Designing a minibinder against cytidine deaminase

This site on cytidine deaminase poses a mixed chemical problem. It is built largely from loops, in which aromatic rings lie among charged side chains, cysteines and exposed backbone groups. A binder has to cover the nonpolar surfaces while making up for the water it strips from the polar ones.

Target sequence: MTPTDSELLELAREAAQHAYAPYSDFPVGAALLFSNGRVVTGCNVENASFGLTICAERTAVTRAIISGEPNRSERPRIVAAAVVGLKAQPCYPCGACRQVLSEFGCERVIVAEHDRAHSVPFAELLPYAFGPDSL

The starting design is a helical minibinder of 86 residues: GESEAEIRAKRIKEAIEEDPLKGLIALNSILEGITQKEAKELKKELAKVISKEEAEELKELIIKYPYLSKNSDTDIFLYQLIEELQ

Predicted structure:
């Protein structure tokens, strides 16, 4: 059964509770819905070095890849990515994570705004992504 | 003398005054080279020298130029800076 946007957002919110964010005190969670119906969650993992933080979306992608089929012939496809920051709404993916989501064909992003799920087409977040047909 | 945070904040402000995109590039480059503790100090010093409008513009630019950031740290930094400027 495919989760609703609100259900994905709630999974992302639950995932954010696991965040390791002692430096910013800004826990973030993500829930990725793949075209095969799998949902994989992630949370941000900070480091004392500013540049070593791993975003919630990226942790979710890495978990999805390692837990999937070995020697895959097709790239996994992300249908929707829900992202939640526990201290602020809305919480959009960072630029790096937009490129990571783009690698797997993300179609839309779901954020919380006024405690409601808001779906944004992914093309609005990364209009000039690199790809096989780039300029 | 001036602290590292004060020096960094001035350099970012000067870059913003030249071109907000140059400001975002300077901010991101500096943040990727420092610790989280140093970033917290920089945020406090930046709040003294940039306006809320300037910070909001950087936040909009990071959306437009997603290749400039390597992780969510800069995005969270800007969000929290904007909150501090309210």

All structures and binding outcomes here are computational estimates, and none has been measured. Each candidate makes one or two swaps in the binder and is compared with the running best, which at first is the starting design.

Candidate 1. Q36Y+D75R is predicted to give a poorer binder than the running best. In the binder's third helix, Q36 lies against target Y23, A48 and F50 and hydrogen-bonds to the backbone of N47 and A48. Binder D75, in the fifth helix, rests on target C94. With both swaps, the binder cannot be placed reliably on the target. Either larger side chain could be hard to accommodate, but their effects cannot be separated, and neither is kept.

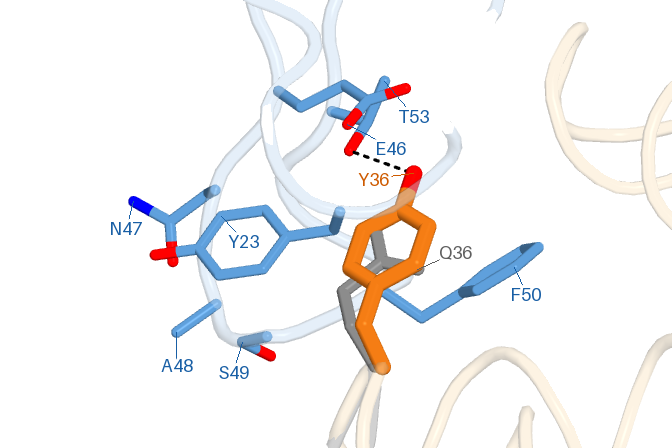
Binder swap Q36Y near target Y23, N47, A48 and F50, with the old side chain in gray, the new one in orange and target residues in blue. In every panel, a dashed line is a polar contact in that particular model; the text follows the consensus of the predictions, so the two can differ.

Candidate 2. The predicted outcome of Y67W for engagement of the target is essentially no change. Binder Y67, in a loop, leans on target F130 and hydrogen-bonds to the backbone of Y128 and F130. Tryptophan keeps the packing and loses those bonds, while binder D75 gains a bond to the backbone of target G95. The tyrosine's bonds may be dispensable, or the new one may offset them. Y67 stays.

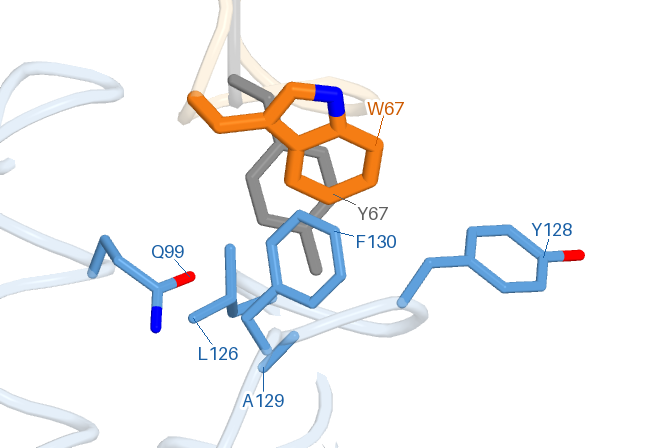
Binder swap Y67W with target L126, Y128 and F130.

Candidate 3. A39Y+Y67R, when placed in the running best, shifts modelled binding unfavorably. Binder A39, in the third helix, sits against target F50, and binder Y67 against target F130. The variant has no dependable bound arrangement. Tyrosine may crowd a space that suits alanine, or arginine may be a poor substitute for an aromatic ring. Both swaps are dropped.

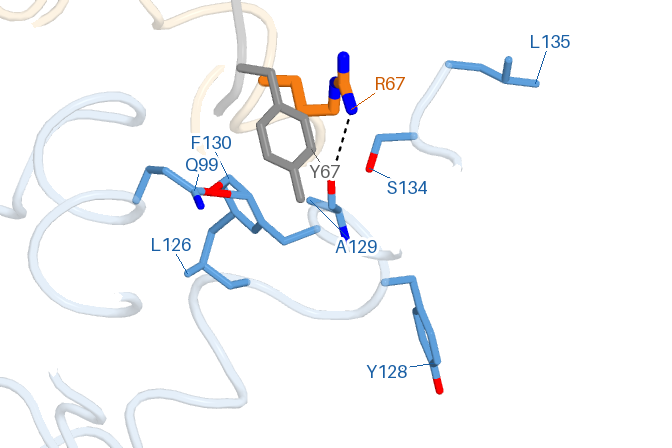
Binder swap Y67R with target Y128, F130 and L135.

Candidate 4. For D73L, the computed change in binding is an increase. Binder D73, in the fifth helix, contacts target F50 and T53 and hydrogen-bonds to T53, but its carboxylate lies close to that of target E46. Leucine keeps both packing contacts without the charge, so the gain plausibly comes from relieving repulsion with a side chain that still fits. Elsewhere, binder Q36 gains a hydrogen bond to target T53 and binder S69 a backbone bond to target A96, while binder I63, P66 and N71 give up some contact. D73L is carried forward.

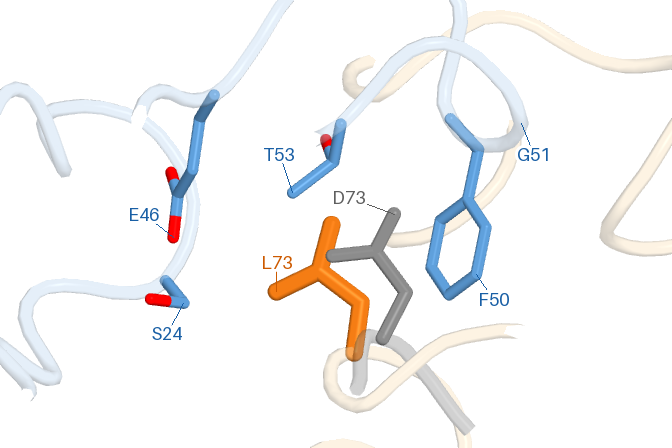
Binder swap D73L with target E46, F50 and T53.

Candidate 5. With L31W, the binder is expected to hold the target more loosely. Binder L31, in the second helix, rests against target F50. Tryptophan does too, and its backbone bonds to that of target G51. Binder S69 and N71 gain contacts, but Q36 loses its bond to target T53 and binder S72 its packing against target C94. The larger ring may displace its neighbors, although the contacts alone do not explain the loss. L31 stays.

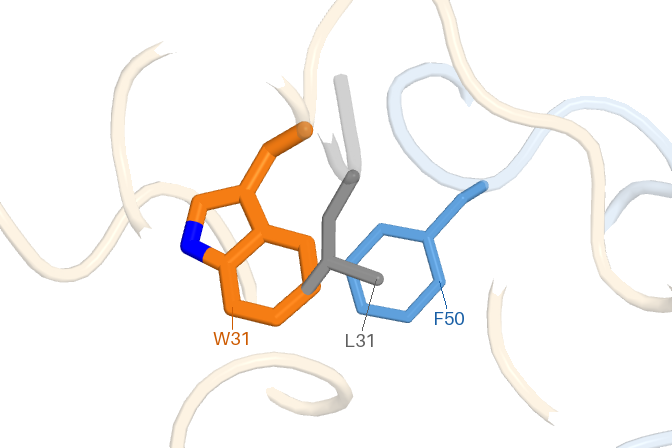
Binder swap L31W with target F50.

Candidate 6. Prediction places D75Q above the running best. Where binder D75 rests on target C94, glutamine hydrogen-bonds to the backbone of target Y92. Its longer, neutral side chain can donate a hydrogen bond as well as accept one, which may suit this stretch of exposed backbone. Binder I63 also gains a backbone bond to target R98, as do binder P66 and S69 to target G95, while Q36 and S72 on the binder lose contacts. D75Q joins D73L in the running best.

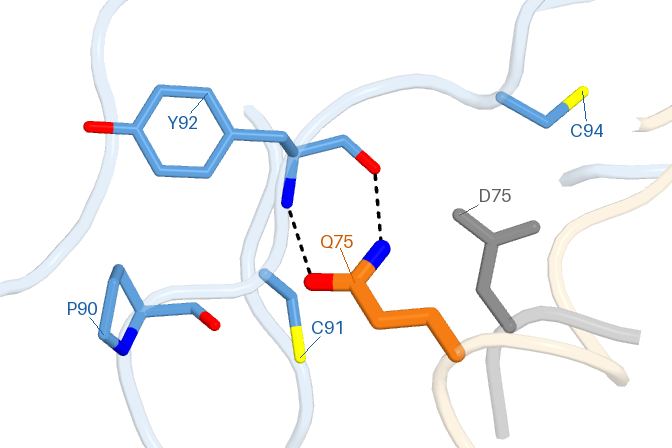
Binder swap D75Q with target C91, Y92 and C94.

Candidate 7. K22E+K70S is predicted to be on par with the running best. Binder position 22, in the second helix, has no persistent contact with the target as either lysine or glutamate. Loop position 70 bonds to target R58 through its backbone, and serine preserves that bond. Neither side chain appears to do much at the interface, and the pair is not adopted.

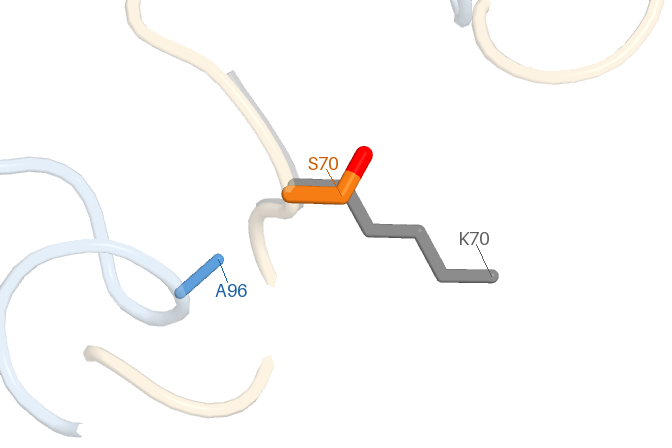
Binder swap K70S with target A96.

Candidate 8. The modelled outcome of S72H+Q80K is a large loss of binding. Binder S72, in the fifth helix, only grazes target C55 and C94, whereas histidine presses against V28, C55 and P93 and hydrogen-bonds to E57. Further along the helix, K80 retains the bond that Q80 makes to the backbone of target S24, but binder Y79 loses its bond to the backbone of target Q89. Burying the histidine may cost more than its contacts return, though this pair cannot show which swap is responsible. Neither is kept.

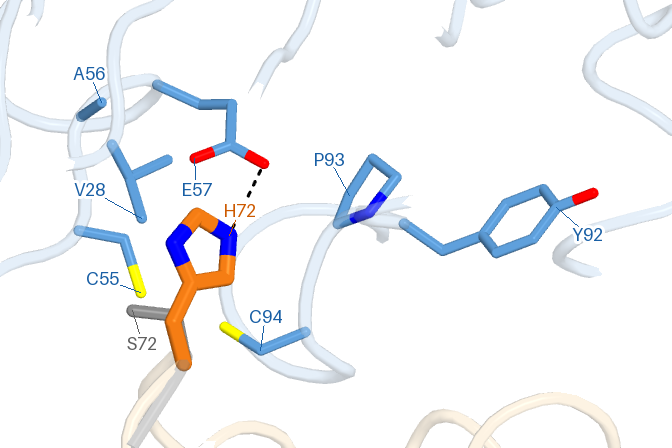
Binder swap S72H with target V28, C55, E57 and P93.

Candidate 9. Introducing P66A shifts predicted binding unfavorably. Binder P66, in a loop, lies against target R98 and shares a backbone hydrogen bond with G95. Alanine keeps both and adds contact with target C94, so the contacts do not account for the result. Proline restricts backbone motion and may hold this loop in a shape suited to the target. P66 stays.

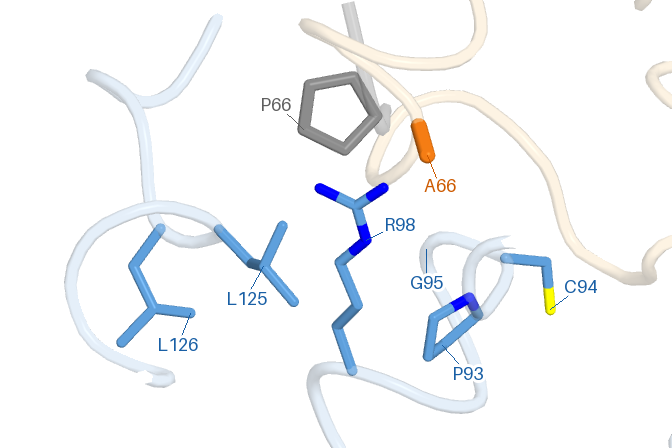
Binder swap P66A with target C94, G95 and R98.

Candidate 10. For K70S+S72H, computed binding decreases. Binder S70 maintains the backbone bond to target R58, and H72 again reaches target V28 and C55 and bonds to E57. Because K70S is tolerated in candidate 7 and both histidine variants fare poorly, S72H is the likelier cause. The light touch of serine seems to suit this position better than a ring, and the running best is unchanged.

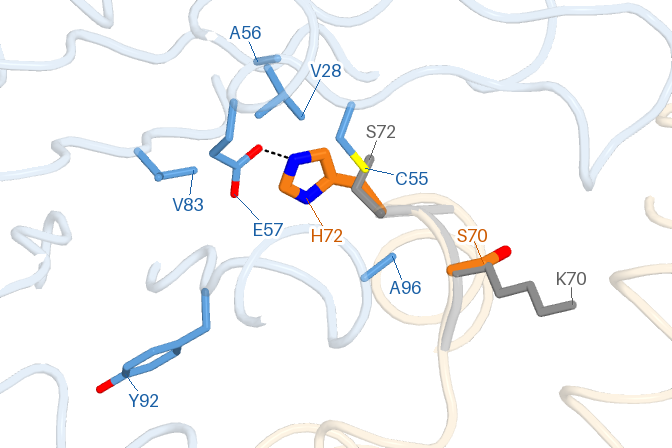
Binder swaps K70S+S72H with target V28, C55, E57 and A96.

Candidate 11. With L73S, the binder is expected to hold the target about as before. Binder L73 contacts target E46, F50 and T53. Serine retains F50 and hydrogen-bonds to T53, while binder N71 gains a bond to the backbone of target G51 and binder F77 settles against F50. That a small polar residue matches leucine suggests the earlier gain owes more to removing charge than to adding nonpolar bulk. L73 stays.

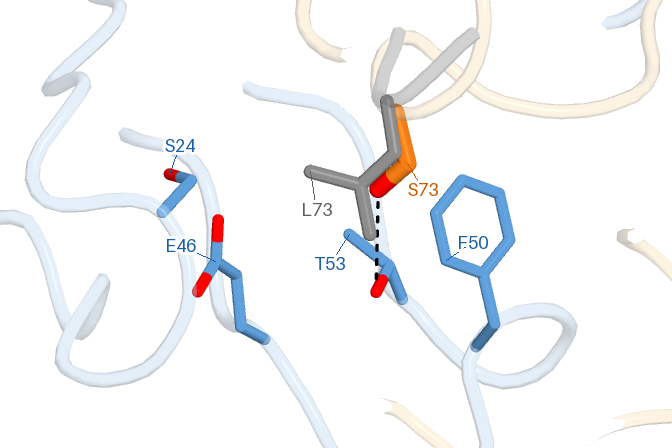
Binder swap L73S with target E46, F50 and T53.

Candidate 12. Prediction places L73V far below the running best. Leucine's contacts with target E46, F50 and T53 give way to a complex too uncertain to interpret. Unlike leucine, serine or aspartate, valine branches at the first side-chain carbon, which may crowd the helix or the target surface beside it. A neutral side chain is apparently not enough here, and L73 again stays.

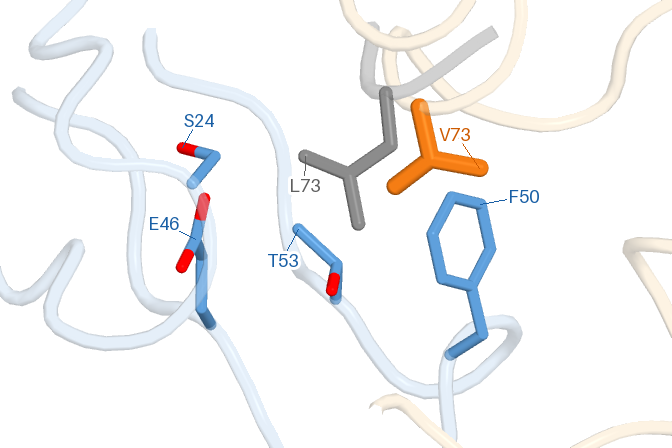
Binder swap L73V with target S24, E46, F50 and T53.

Candidate 13. N71S is predicted to make a poorer binder than the running best. In the loop before the fifth helix, binder N71 hydrogen-bonds to the backbone of target F50 and lies against T53. Serine merely brushes target F50, T53, C55 and C94. It is probably too short to stand in for the amide, and N71 is retained.

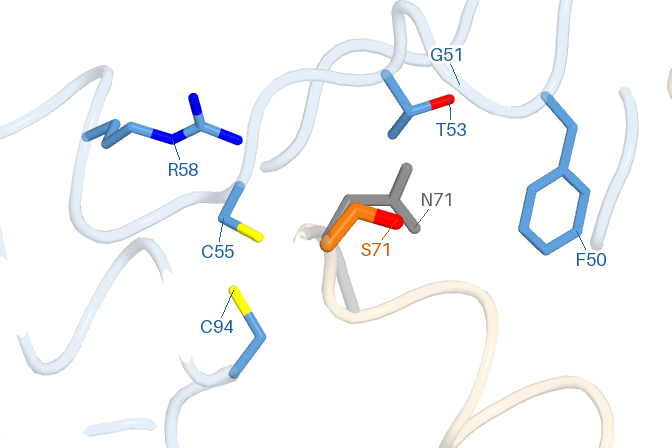
Binder swap N71S with target F50, T53, C55 and C94.

Candidate 14. The computed outcome of K22E+T74H for engagement of the target is a large improvement. Binder T74, in the fifth helix, scarcely reaches target F50, whereas histidine packs against it, adding a flat ring to the side chains around that phenylalanine. Binder position 22 still makes no steady contact. Since K22E also appears in the neutral candidate 7, T74H is the likelier source of the gain, although neither is tested alone. Both are carried forward.

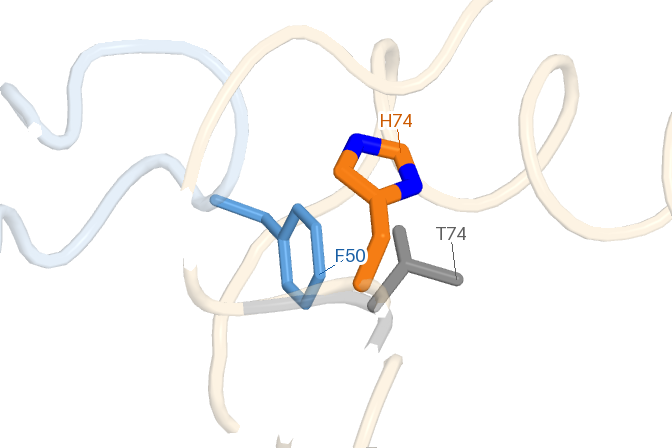
Binder swap T74H with target F50.

Candidate 15. I34F, when placed in the running best, leaves predicted binding about where it was. This binder loop residue meets target F50 through a hydrogen bond between the two backbones, which phenylalanine preserves. The ring gains no contact, which probably explains the lack of effect. I34 stays.

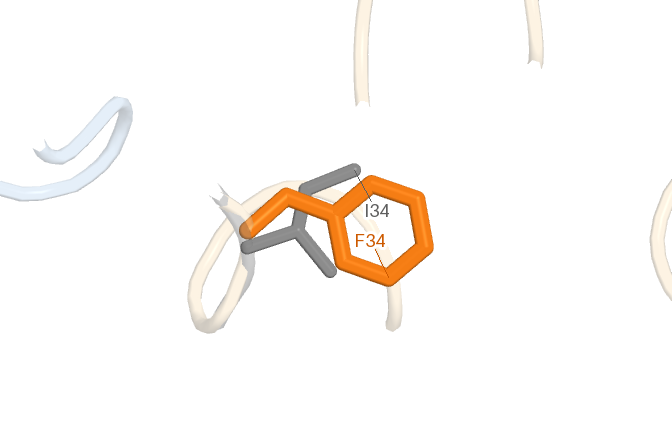
Binder swap I34F, with no target residue near enough to be drawn.

Candidate 16. For S69V+I76K, the modelled change in binding is a large decrease. Binder S69, in a loop, pairs its backbone with target G95 and A96, and its hydroxyl also bonds to the G95 backbone. Binder I76, in the fifth helix, lies against target F26. No reliable complex emerges for the variant. Valine removes the hydroxyl and lysine puts a charge at a nonpolar contact, so either or both could be responsible. Neither is kept.

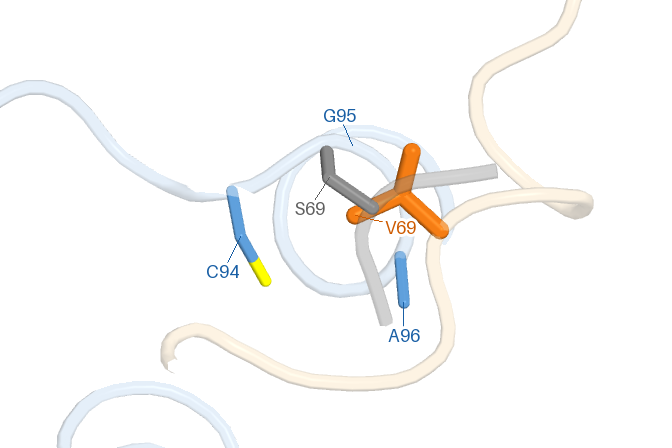
Binder swap S69V with target C94, G95 and A96.

The best design overall is candidate 14, which carries K22E+D73L+T74H+D75Q. It is predicted to bind far better than the starting design, and its interface is modelled with confidence.

Final sequence: GESEAEIRAKRIKEAIEEDPLEGLIALNSILEGITQKEAKELKKELAKVISKEEAEELKELIIKYPYLSKNSLHQIFLYQLIEELQ

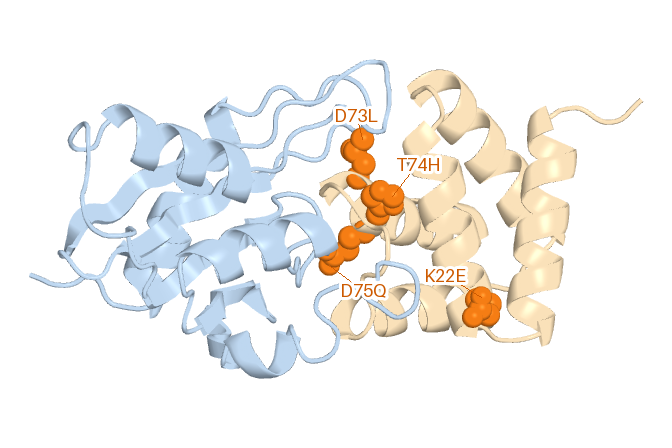
The whole final complex, with the target in pale blue, the binder in pale orange and the side chains of K22E+D73L+T74H+D75Q as orange spheres.

The predictions favor a binder that surrounds target F50 with closely fitted side chains, here L31, Q36, A39, L73 and H74. Binder position 73, beside target E46, does best uncharged and without a branch next to the backbone, as leucine or serine, while position 74 appears to benefit from a ring that reaches F50. Binder I76 and Y79 provide a second nonpolar contact at target F26.

Around this packing, the predictions favor neutral polar side chains that reach the target's backbone: binder Q75 to target Y92, N71 to F50, S69 to G95, Q36 to N47 and Q80 to S24. Single swaps support the amides at 71 and 75, as well as the proline at 66. Binder positions 34 and 70 bond through their own backbones and tolerate the swaps tried, and position 67 accepts tyrosine or tryptophan.

In the binder, the predictions argue against aspartate or valine at 73, tryptophan at 31, alanine at 66, serine at 71 and probably histidine at 72. Tyrosine at 36 or 39, valine at 69 and positive charges at 67, 75, 76 or 80 appear only in losing pairs, so they are suspect rather than individually excluded. Added contact alone is a poor guide at this site, where predicted binding seems to depend on matching each side chain's size, shape and charge to its surroundings.